# Mutating a nanobody against an NlpC/P60 protein

The target was an NlpC/P60 domain-containing protein from Candidatus Magasanikbacteria: MSTLSQPALDVIYAYETLTFGSTEVMCPYVNNKRQKVRGALRALIGKGSPEEIEEEATILALRKHIDLRKADPEMLKTFLVDNNLGIDCSGFVYHVLDAEMKATKGISLKKVLSFPLASSPIRRLLTKLRPVENTNVKTLAHEKNSSTVSLSDIAAGDFITMNGSKKVGNPDHVLLVASVDGNTVSLVHSFKLPKDGKYNHGIKHCSVTISNPTKSLSEQKWDDEEILAAVKDADVVEMRRLGM

The starting binder was a 125-residue nanobody: QVQLVESGGGLVQTGGSLRLSCAASGRTDSIYTMGWFRQAPGKEREFVSSIIWRYNIKFYANSVKGRFTISRDNAKNTVYLQMNSLKAEDTAVYYCAASKSIRFDLSGPDDYDYWGQGTQVTVSS

A model of the two together, with the target as the first chain:
């Protein structure tokens, strides 16, 4: 049995329960491709903590003369989605892993991540000043940051990277391993599935049972057919572990 | 509101086995932890086992560790307690409980928000 720490699970819980007054709402998914504003606040580019997203939503609502503390959950979710307030897949994994690293090793994730895709030493230094903002799926999948894991050796804190798309044009994606119990791997991620429609995306849970660790991830037993379809559509799918 | 319905209790001899079920219904999307408690006559309700629903993270009281197994069926919103190698001291009313919390140390009755009606387990010697 392998599990994320309580502080890491608390971060996931906080994304599932963004709070405005007495009302809670699940943090929406945001595809960061929509908004690439250099120097923008983390919450405006899909990289905010739960608290930063709550704060930015409150500020924006005040400018629109809306009191989010009086909104019902459906109105609140609509407001967040329509204003592109949410968390992308790599930002979600970043914040959860940062909490896990602090809880288990006493170090922040920014201290161990490299940004090898930066074009110069000066730009590399600048990107380390804003680490979550500069973390995407390719960052997490880079050999300087992580290595592949055998499907017989999966542990909590490992993550599945999905790079490229064969047919559908899906974005790169990442799913975090929250726990492993025998052959059952519990996964959590921020995503939009076809069944979610316009407003019901956000923090997702699924499981995969490793029936044959010598076969690919797409050949294992998934409990969600839409996630499995996304896995099959990706050009490269790997189980990976931070290299620390 | 969440409703919890236990089933599977009954009479069994020492060394025997029973499987309890707890079906959850209503607004279950806010429930993170399911648990089992038991209460013998004249005693306080005591923790038996719990599961953090979405992560399959399991906890057991020391008195049942190795004999009892908690499991889930997410498709049926149901939690099971497989009780093996039953002893006379396992005789009690078994209660299903649910919590909105994901804390690892939910071993007190006050940590749980919703309760079932209970099912009697009697172990005869």
């Amino acid at each position: 049995m392998s599990t994320l720490s309580q502080p890491a699970l608390d971060v996931i819980y906080a994304y599932e329960t963004l709070t405005f007054g007495s009302t809670e709402v699940m943090c929406p998914y945001v595809n960061n491709k929509r908004q690439k504003v250099r120097g923008a606040l983390r919450a405006l580019i899909g990289k905010g903590s739960p608290e930063e997203i709550e704060e930015e939503a409150t500020i924006l609502a005040l400018r629109k003369h809306i009191d989010l503390r009086k909104a019902d959950p459906e109105m609140l979710k609509t407001f967040l989605v329509d204003n592109n307030l949410g968390i992308d897949c790599s930002g979600f994994v970043y914040h959860v892993l940062d909490a896990e690293m602090k809880a288990t090793k006493g170090i922040s994730l920014k201290k161990v991540l490299s940004f090898p895709l930066a074009s110069s030493p000066i730009r590399r230094l600048l990107t380390k000043l804003r680490p979550v903002e500069n973390t995407n799926v390719k960052t997490l999948a880079h050999e300087k940051n992580s290595s592949t894991v055998s499907l017989s050796d999966i542990a909590a804190g490992d993550f599945i990277t999905m790079n490229g798309s064969k047919k559908v044009g899906n974005p790169d994606h990442v799913l975090l391993v929250a726990s492993v119990d025998g052959n059952t791997v519990s996964l959590v991620h921020s995503f939009k599935l076809p069944k979610d429609g316009k407003y019901n995306h956000g923090i997702k849970h699924c499981s995969v049972t490793i029936s044959n660790p010598t076969k690919s991830l797409s050949e294992q037993k998934w409990d969600d057919e839409e996630i499995l379809a996304a896995v099959k559509d990706a050009d490269v799918v790997e189980m990976r572990r931070l290299g620390m | 509101q969440v409703q919890l319905v236990e089933s599977g209790g009954g009479l069994v001899q020492t060394g025997g086995s029973l499987r309890l079920s707890c079906a959850a219904s209503g607004r279950t999307d806010s429930i993170y932890t399911m648990g089992w408690f038991r209460q013998a006559p004249g005693k306080e309700r005591e923790f038996v086992s719990s599961i953090i629903w979405r992560y399959n993270i399991k906890f057991y009281a020391n008195s049942v560790k190795g004999r009892f197994t908690i499991s889930r069926d997410n498709a049926k919103n149901t939690v099971y307690l497989q009780m093996n190698s039953l002893k006379a001291e396992d005789t009690a009313v078994y209660y299903c409980a649910a919590s909105k919390s994901i804390r690892f140390d939910l071993s007190g009755p006050d940590d749980y928000d919703y309760w079932g009606q209970g099912t009697q387990v009697t172990v005869s010697s």

Residues are numbered sequentially along each chain, without an antibody numbering scheme. All structures and changes in binding described here were computed, and none was measured in the lab.

The site spanned the target's N-terminus (M1, T3), a helical stretch (Q6, L9, I12, Y13, E16) and neighboring strands (A178, S179, D181, S186, H205). The binder's CDR2 lay against the strands and N-terminus, while CDR1 and CDR3 met the helix. Each round mutated the working design, meaning the best one so far, and was judged against it.

## 1. F104T

The F104T variant was predicted to be less able to bind the target. In CDR3, F104 had rested against the target's S5, Q6 and L9. Threonine kept the backbone hydrogen bond to Q6 and added another, but gave up that packing, and the binder's I102 lost its own bond to Q6. New contacts at binder Y55 did not compensate. A small polar residue probably left too much of the greasy L9 uncovered.

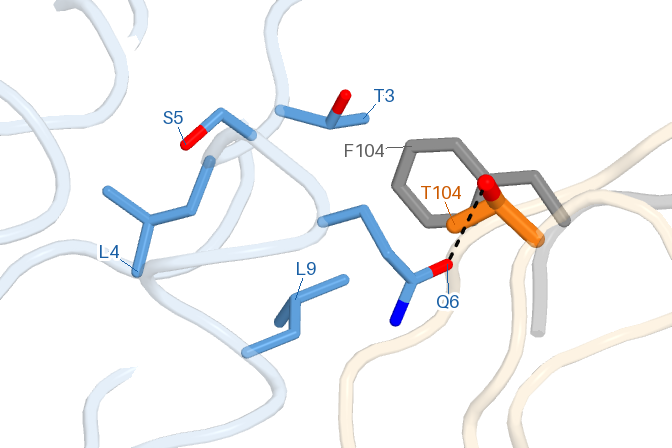
F104T beside target S5, Q6 and L9, with the old side chain in gray, the new one in orange and target residues in blue. These views use one predicted model apiece and draw its polar contacts as dashes; the discussion ignores those that don't recur across predictions.

## 2. Y55F, N56T and F104Y

With Y55F, N56T and F104Y, the modelled interaction was badly undermined. In CDR2, F55 kept the tyrosine's contacts and reached target I12, while T56 lost asparagine's hydrogen bond to target D181. Y104 still packed on target Q6 and L9 and gained hydrogen bonds to T3 and the L4 backbone. Binder Y32 stopped packing on target E16. These modest shifts did not explain so large a drop.

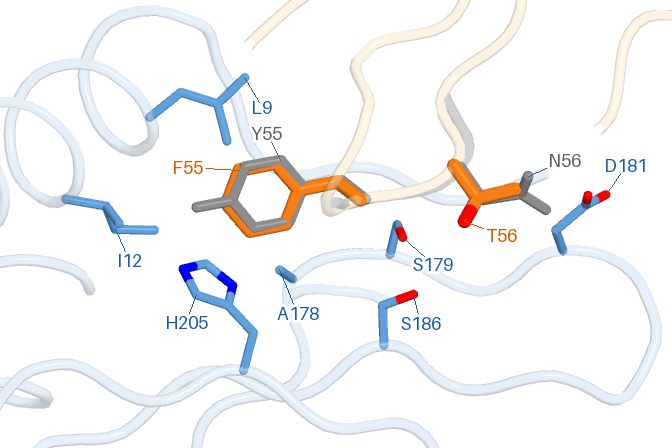
Y55F and N56T with target L9, I12, A178, D181 and H205.

## 3. Y55M, I57L and R103N

In silico, affinity fell sharply with Y55M, I57L and R103N. The variant could not be placed reliably on the target, so its contacts were unknown. Previously, Y55 had sat against target L9, A178 and H205, I57 had covered M1 and T3, and CDR3's R103 had only grazed Q6. Trading a flat ring for flexible methionine was one plausible cause, though it was not isolated.

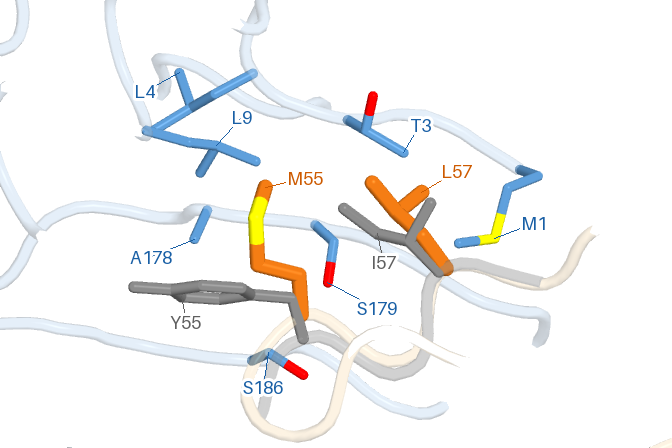
Y55M and I57L, laid onto the earlier design's pose, near target M1, T3, L9 and A178.

## 4. Y55F

For Y55F alone, the predicted outcome was a gain of affinity, and this became the working design. Phenylalanine kept the packing on target L9, A178 and H205 and the backbone hydrogen bond to S179, and added I12. Its neighbor R54 gained a backbone hydrogen bond to H205, while N56 lost its bond to D181.

Phenylalanine is tyrosine without the hydroxyl, a group that may have been awkward to accommodate in this largely nonpolar patch. The result also pointed to N56T, F104Y or the combination as the trouble in round 2.

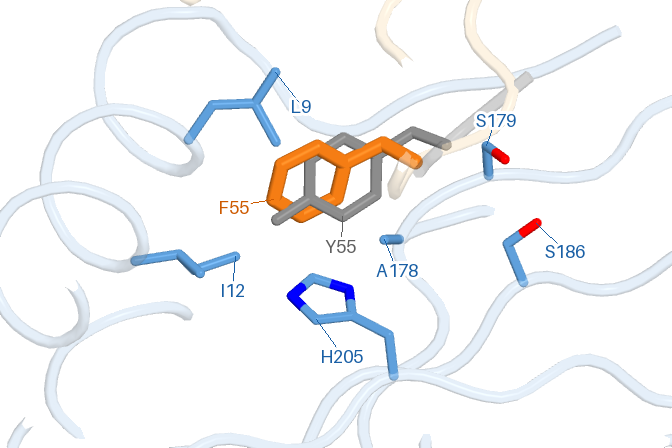
Y55F among target L9, I12, A178, S179 and H205.

## 5. Y32T, R54Q and F104N

Together, Y32T, R54Q and F104N were expected to lower affinity greatly. In CDR1, T32 still touched target Y13 but lost the tyrosine's packing and hydrogen bond with E16. Q54 held on to target H205 but, being uncharged, could not keep arginine's salt bridge to E16. N104 retained Q6 and let go of S5 and L9. Releasing E16 while also uncovering L9 was probably too costly, despite some new CDR2 contacts.

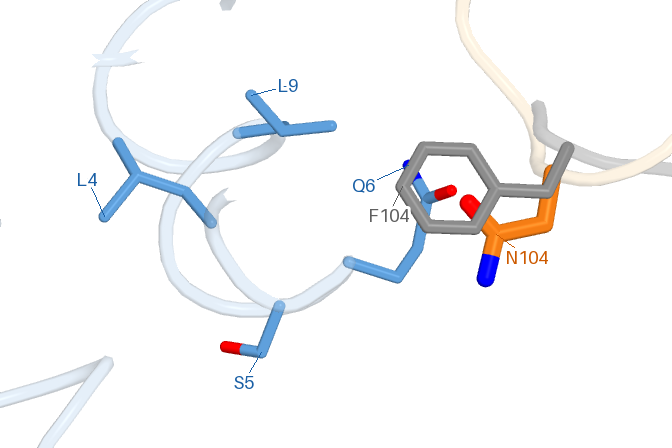
F104N next to target S5, Q6 and L9.

## 6. R103K

The R103K variant was predicted to bind about as well as the working design and was not kept. Arginine had only brushed target Q6, and lysine brushed Q6 and D10. Keeping the positive charge at such a peripheral position apparently changed little.

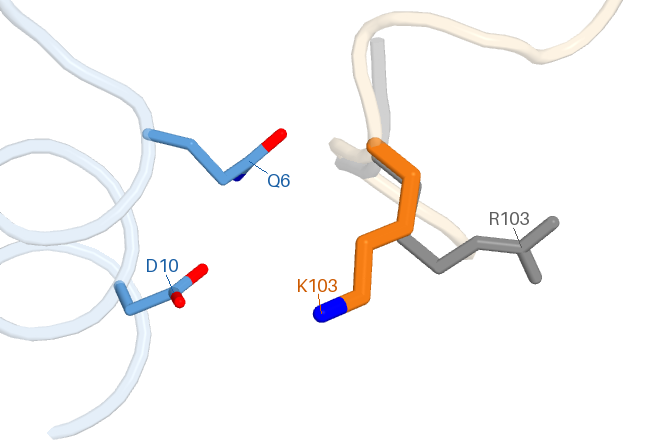
R103K near target Q6 and D10.

## 7. R103K, F104L and P109E

Under R103K, F104L and P109E, the computed interaction was essentially undisturbed, and the working design stayed. L104 lost target S5 but kept the packing on Q6 and L9 and the backbone bond to Q6, suggesting that leucine could stand in for the ring. K103 remained marginal, and CDR3 position 109 had no lasting target contact as either proline or glutamate.

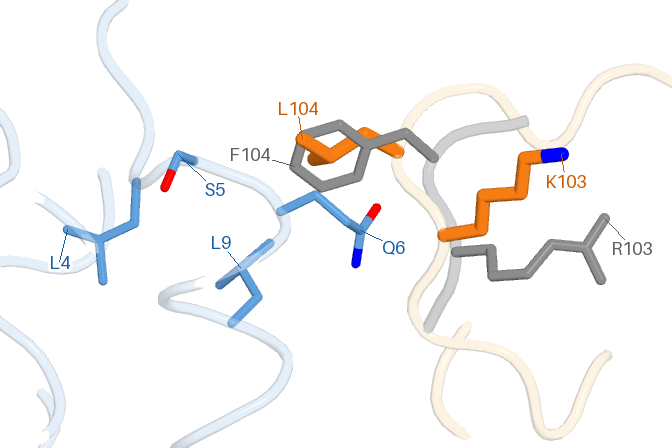
F104L and R103K with target S5, Q6 and L9.

## 8. I102T, F104I and S107T

Modelled affinity declined with the CDR3 mutations I102T, F104I and S107T. T102 preserved isoleucine's backbone bond to target Q6 and its packing on Y13, and position 107 stayed clear of the target. I104 held Q6 but lost S5 and L9, and binder Y32 lost its hydrogen bond to target E16. Isoleucine branches closer to the backbone than leucine and may have fitted less well, though the other mutations could have contributed.

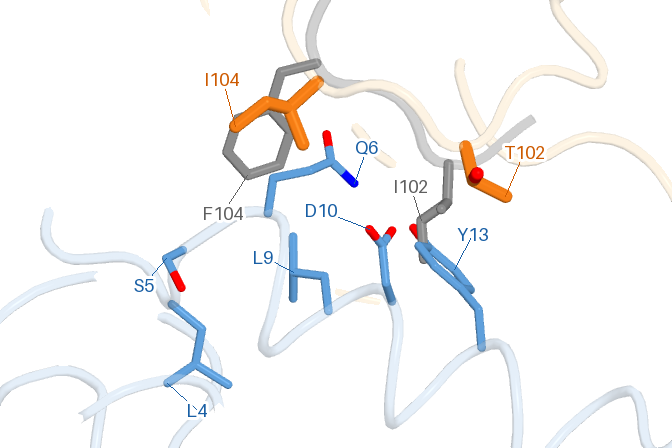
F104I and I102T against target Q6, L9 and Y13.

## 9. F55N, N56H and R103H

For F55N, N56H and R103H, the prediction was a large loss of affinity, with no trustworthy binding pose. N56 and R103 had made only glancing contacts, whereas F55 had covered target L9, I12, A178 and H205. Putting a small polar residue there was the likeliest cause. As in round 3, however, position 103 changed alongside position 55, so the blame could not be assigned.

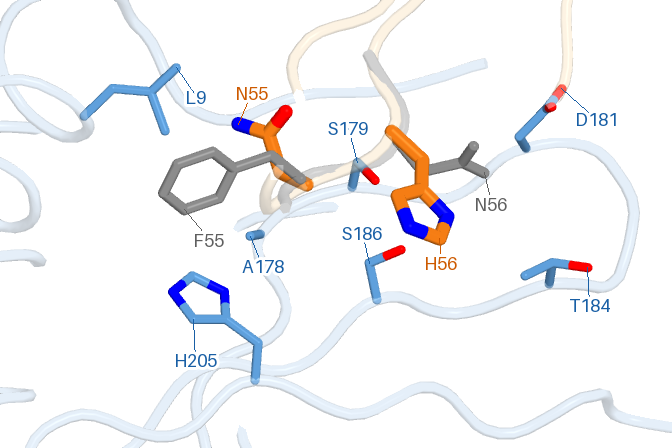
F55N and N56H, laid onto the earlier design's pose, near target L9, A178, D181 and H205.

## 10. F55Y, I102V and D110S

F55Y, I102V and D110S were expected to weaken binding. Y55 matched phenylalanine's contacts, including target I12, so reaching I12 was unlikely to be the whole story in round 4. Binder N56 regained its bond to target D181, and R54 lost its backbone bond to H205, reversing the earlier exchange. V102 kept target Q6 and Y13 and added L9, while CDR3 position 110 made no stable contact. The returning hydroxyl was a reasonable suspect.

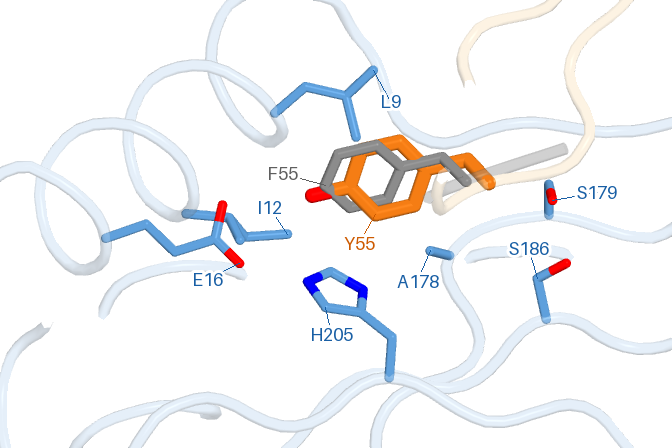
F55Y with target L9, I12, A178 and H205.

## 11. I52L, F55Y and K58M

The variant carrying I52L, F55Y and K58M in CDR2 was predicted to bind less well. Position 52 only skimmed target L9, before and after. Y55 added a backbone bond to target S186, but R54 again lost its bond to H205. M58 packed on target M1 and D181, giving up lysine's salt bridge to that aspartate. Either the lost charge pair or the tyrosine could have accounted for the decline.

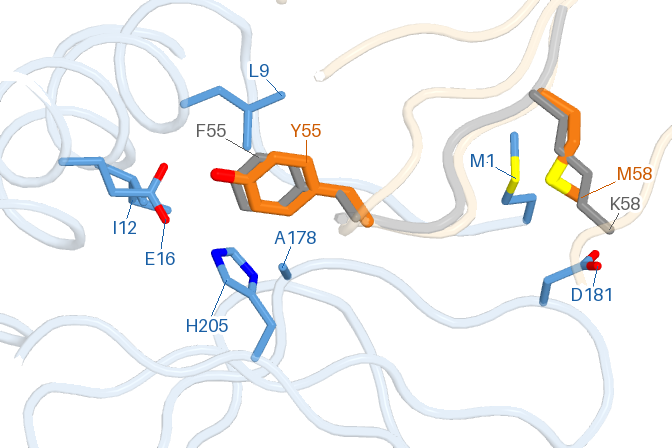
F55Y and K58M near target M1, L9, D181 and H205.

## 12. F104L

With F104L alone, the modelled interaction was about as strong as before, and the mutation was not adopted. Leucine again gave up target S5 while holding Q6 and L9. Elsewhere, binder F55 gained a backbone bond to target S186, and K58 packed on M1. Position 104 evidently did not need an aromatic ring.

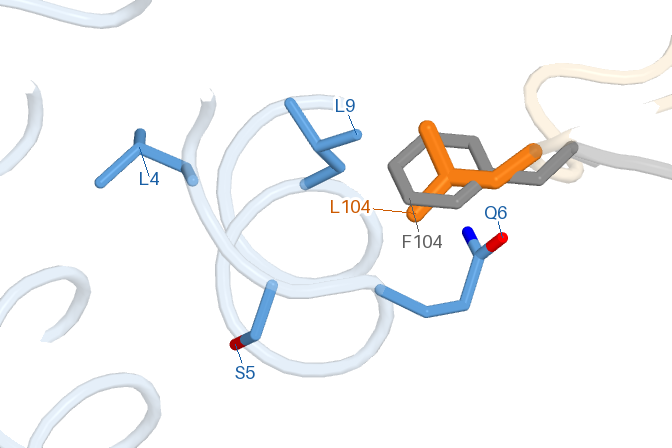
F104L beside target S5, Q6 and L9.

## 13. I52L, F104L and P109E

In silico, I52L, F104L and P109E improved affinity, and all three entered the working design. The contacts resembled those of round 12: L104 held target Q6 and L9, L52 only grazed L9, and E109 had no persistent contact. They did not explain the gain. I52L distinguished this set from the neutral ones in rounds 7 and 12, but it was never tested alone.

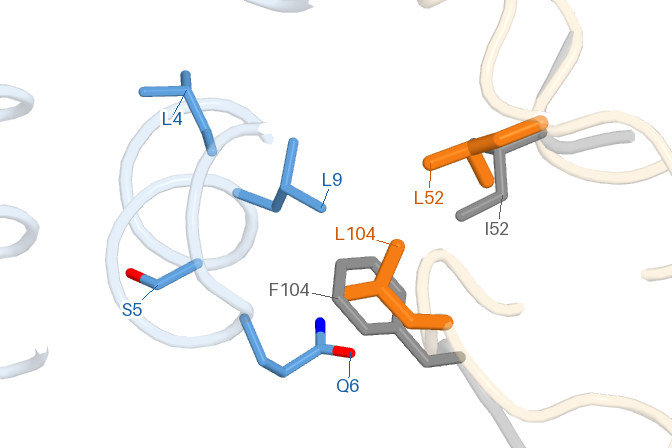
F104L and I52L with target Q6 and L9.

## 14. D29F, R103K and D110S

For D29F, R103K and D110S, the prediction was a gain of affinity, and all three were carried forward. Position 29 in CDR1 and position 110 made no steady target contact before or after, and K103 brushed target Q6 as arginine had. Removing two negative charges might have altered loop shape or long-range electrostatics, but direct contacts offered no explanation.

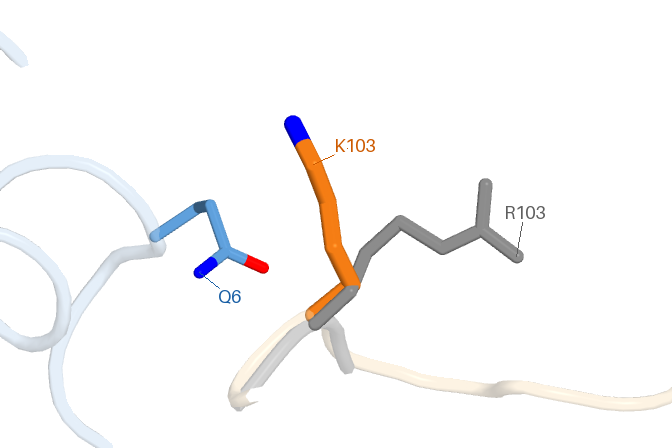
R103K near target Q6.

## What the target wants from a binder

The best design came from round 14 and carried D29F, I52L, Y55F, R103K, F104L, P109E and D110S. It had a confidently modelled interface and far better predicted binding than the start.

Its sequence was: QVQLVESGGGLVQTGGSLRLSCAASGRTFSIYTMGWFRQAPGKEREFVSSILWRFNIKFYANSVKGRFTISRDNAKNTVYLQMNSLKAEDTAVYYCAASKSIKLDLSGESDYDYWGQGTQVTVSS

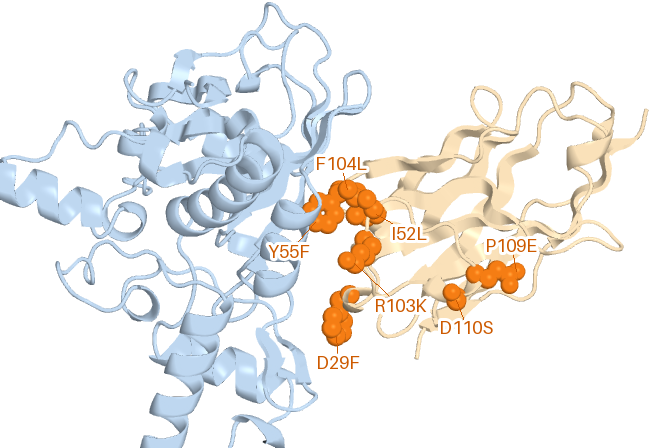
The final complex, with the target in pale blue, the binder in pale orange and side chains that differ from the start as orange spheres.

The predictions favored a nonpolar core around target L9. At binder position 55, phenylalanine did best, covering L9, I12, A178 and H205 while its backbone bonded to S179 and S186. At 104, they favored a hydrophobic side chain that reached L9, either leucine or phenylalanine. Binder I57 and I102 completed the cover, with the backbones of 102 and 104 bonded to target Q6.

Around that core, the best design kept Y32 on target Y13 and E16, R54 on H205, and a positive K58 paired with D181. These were only replaced in combinations, so their individual worth remained uncertain. The final model did without both R54's salt bridge to E16 and N56's hydrogen bond to D181.

The predictions argued against a hydroxyl on the ring at 55 and threonine at 104. More tentatively, they disfavored removing the ring at 55, placing asparagine, isoleucine or tyrosine at 104, and stripping away the binder's partners for E16 or D181. Extra hydrogen bonds were no guarantee of better predicted binding.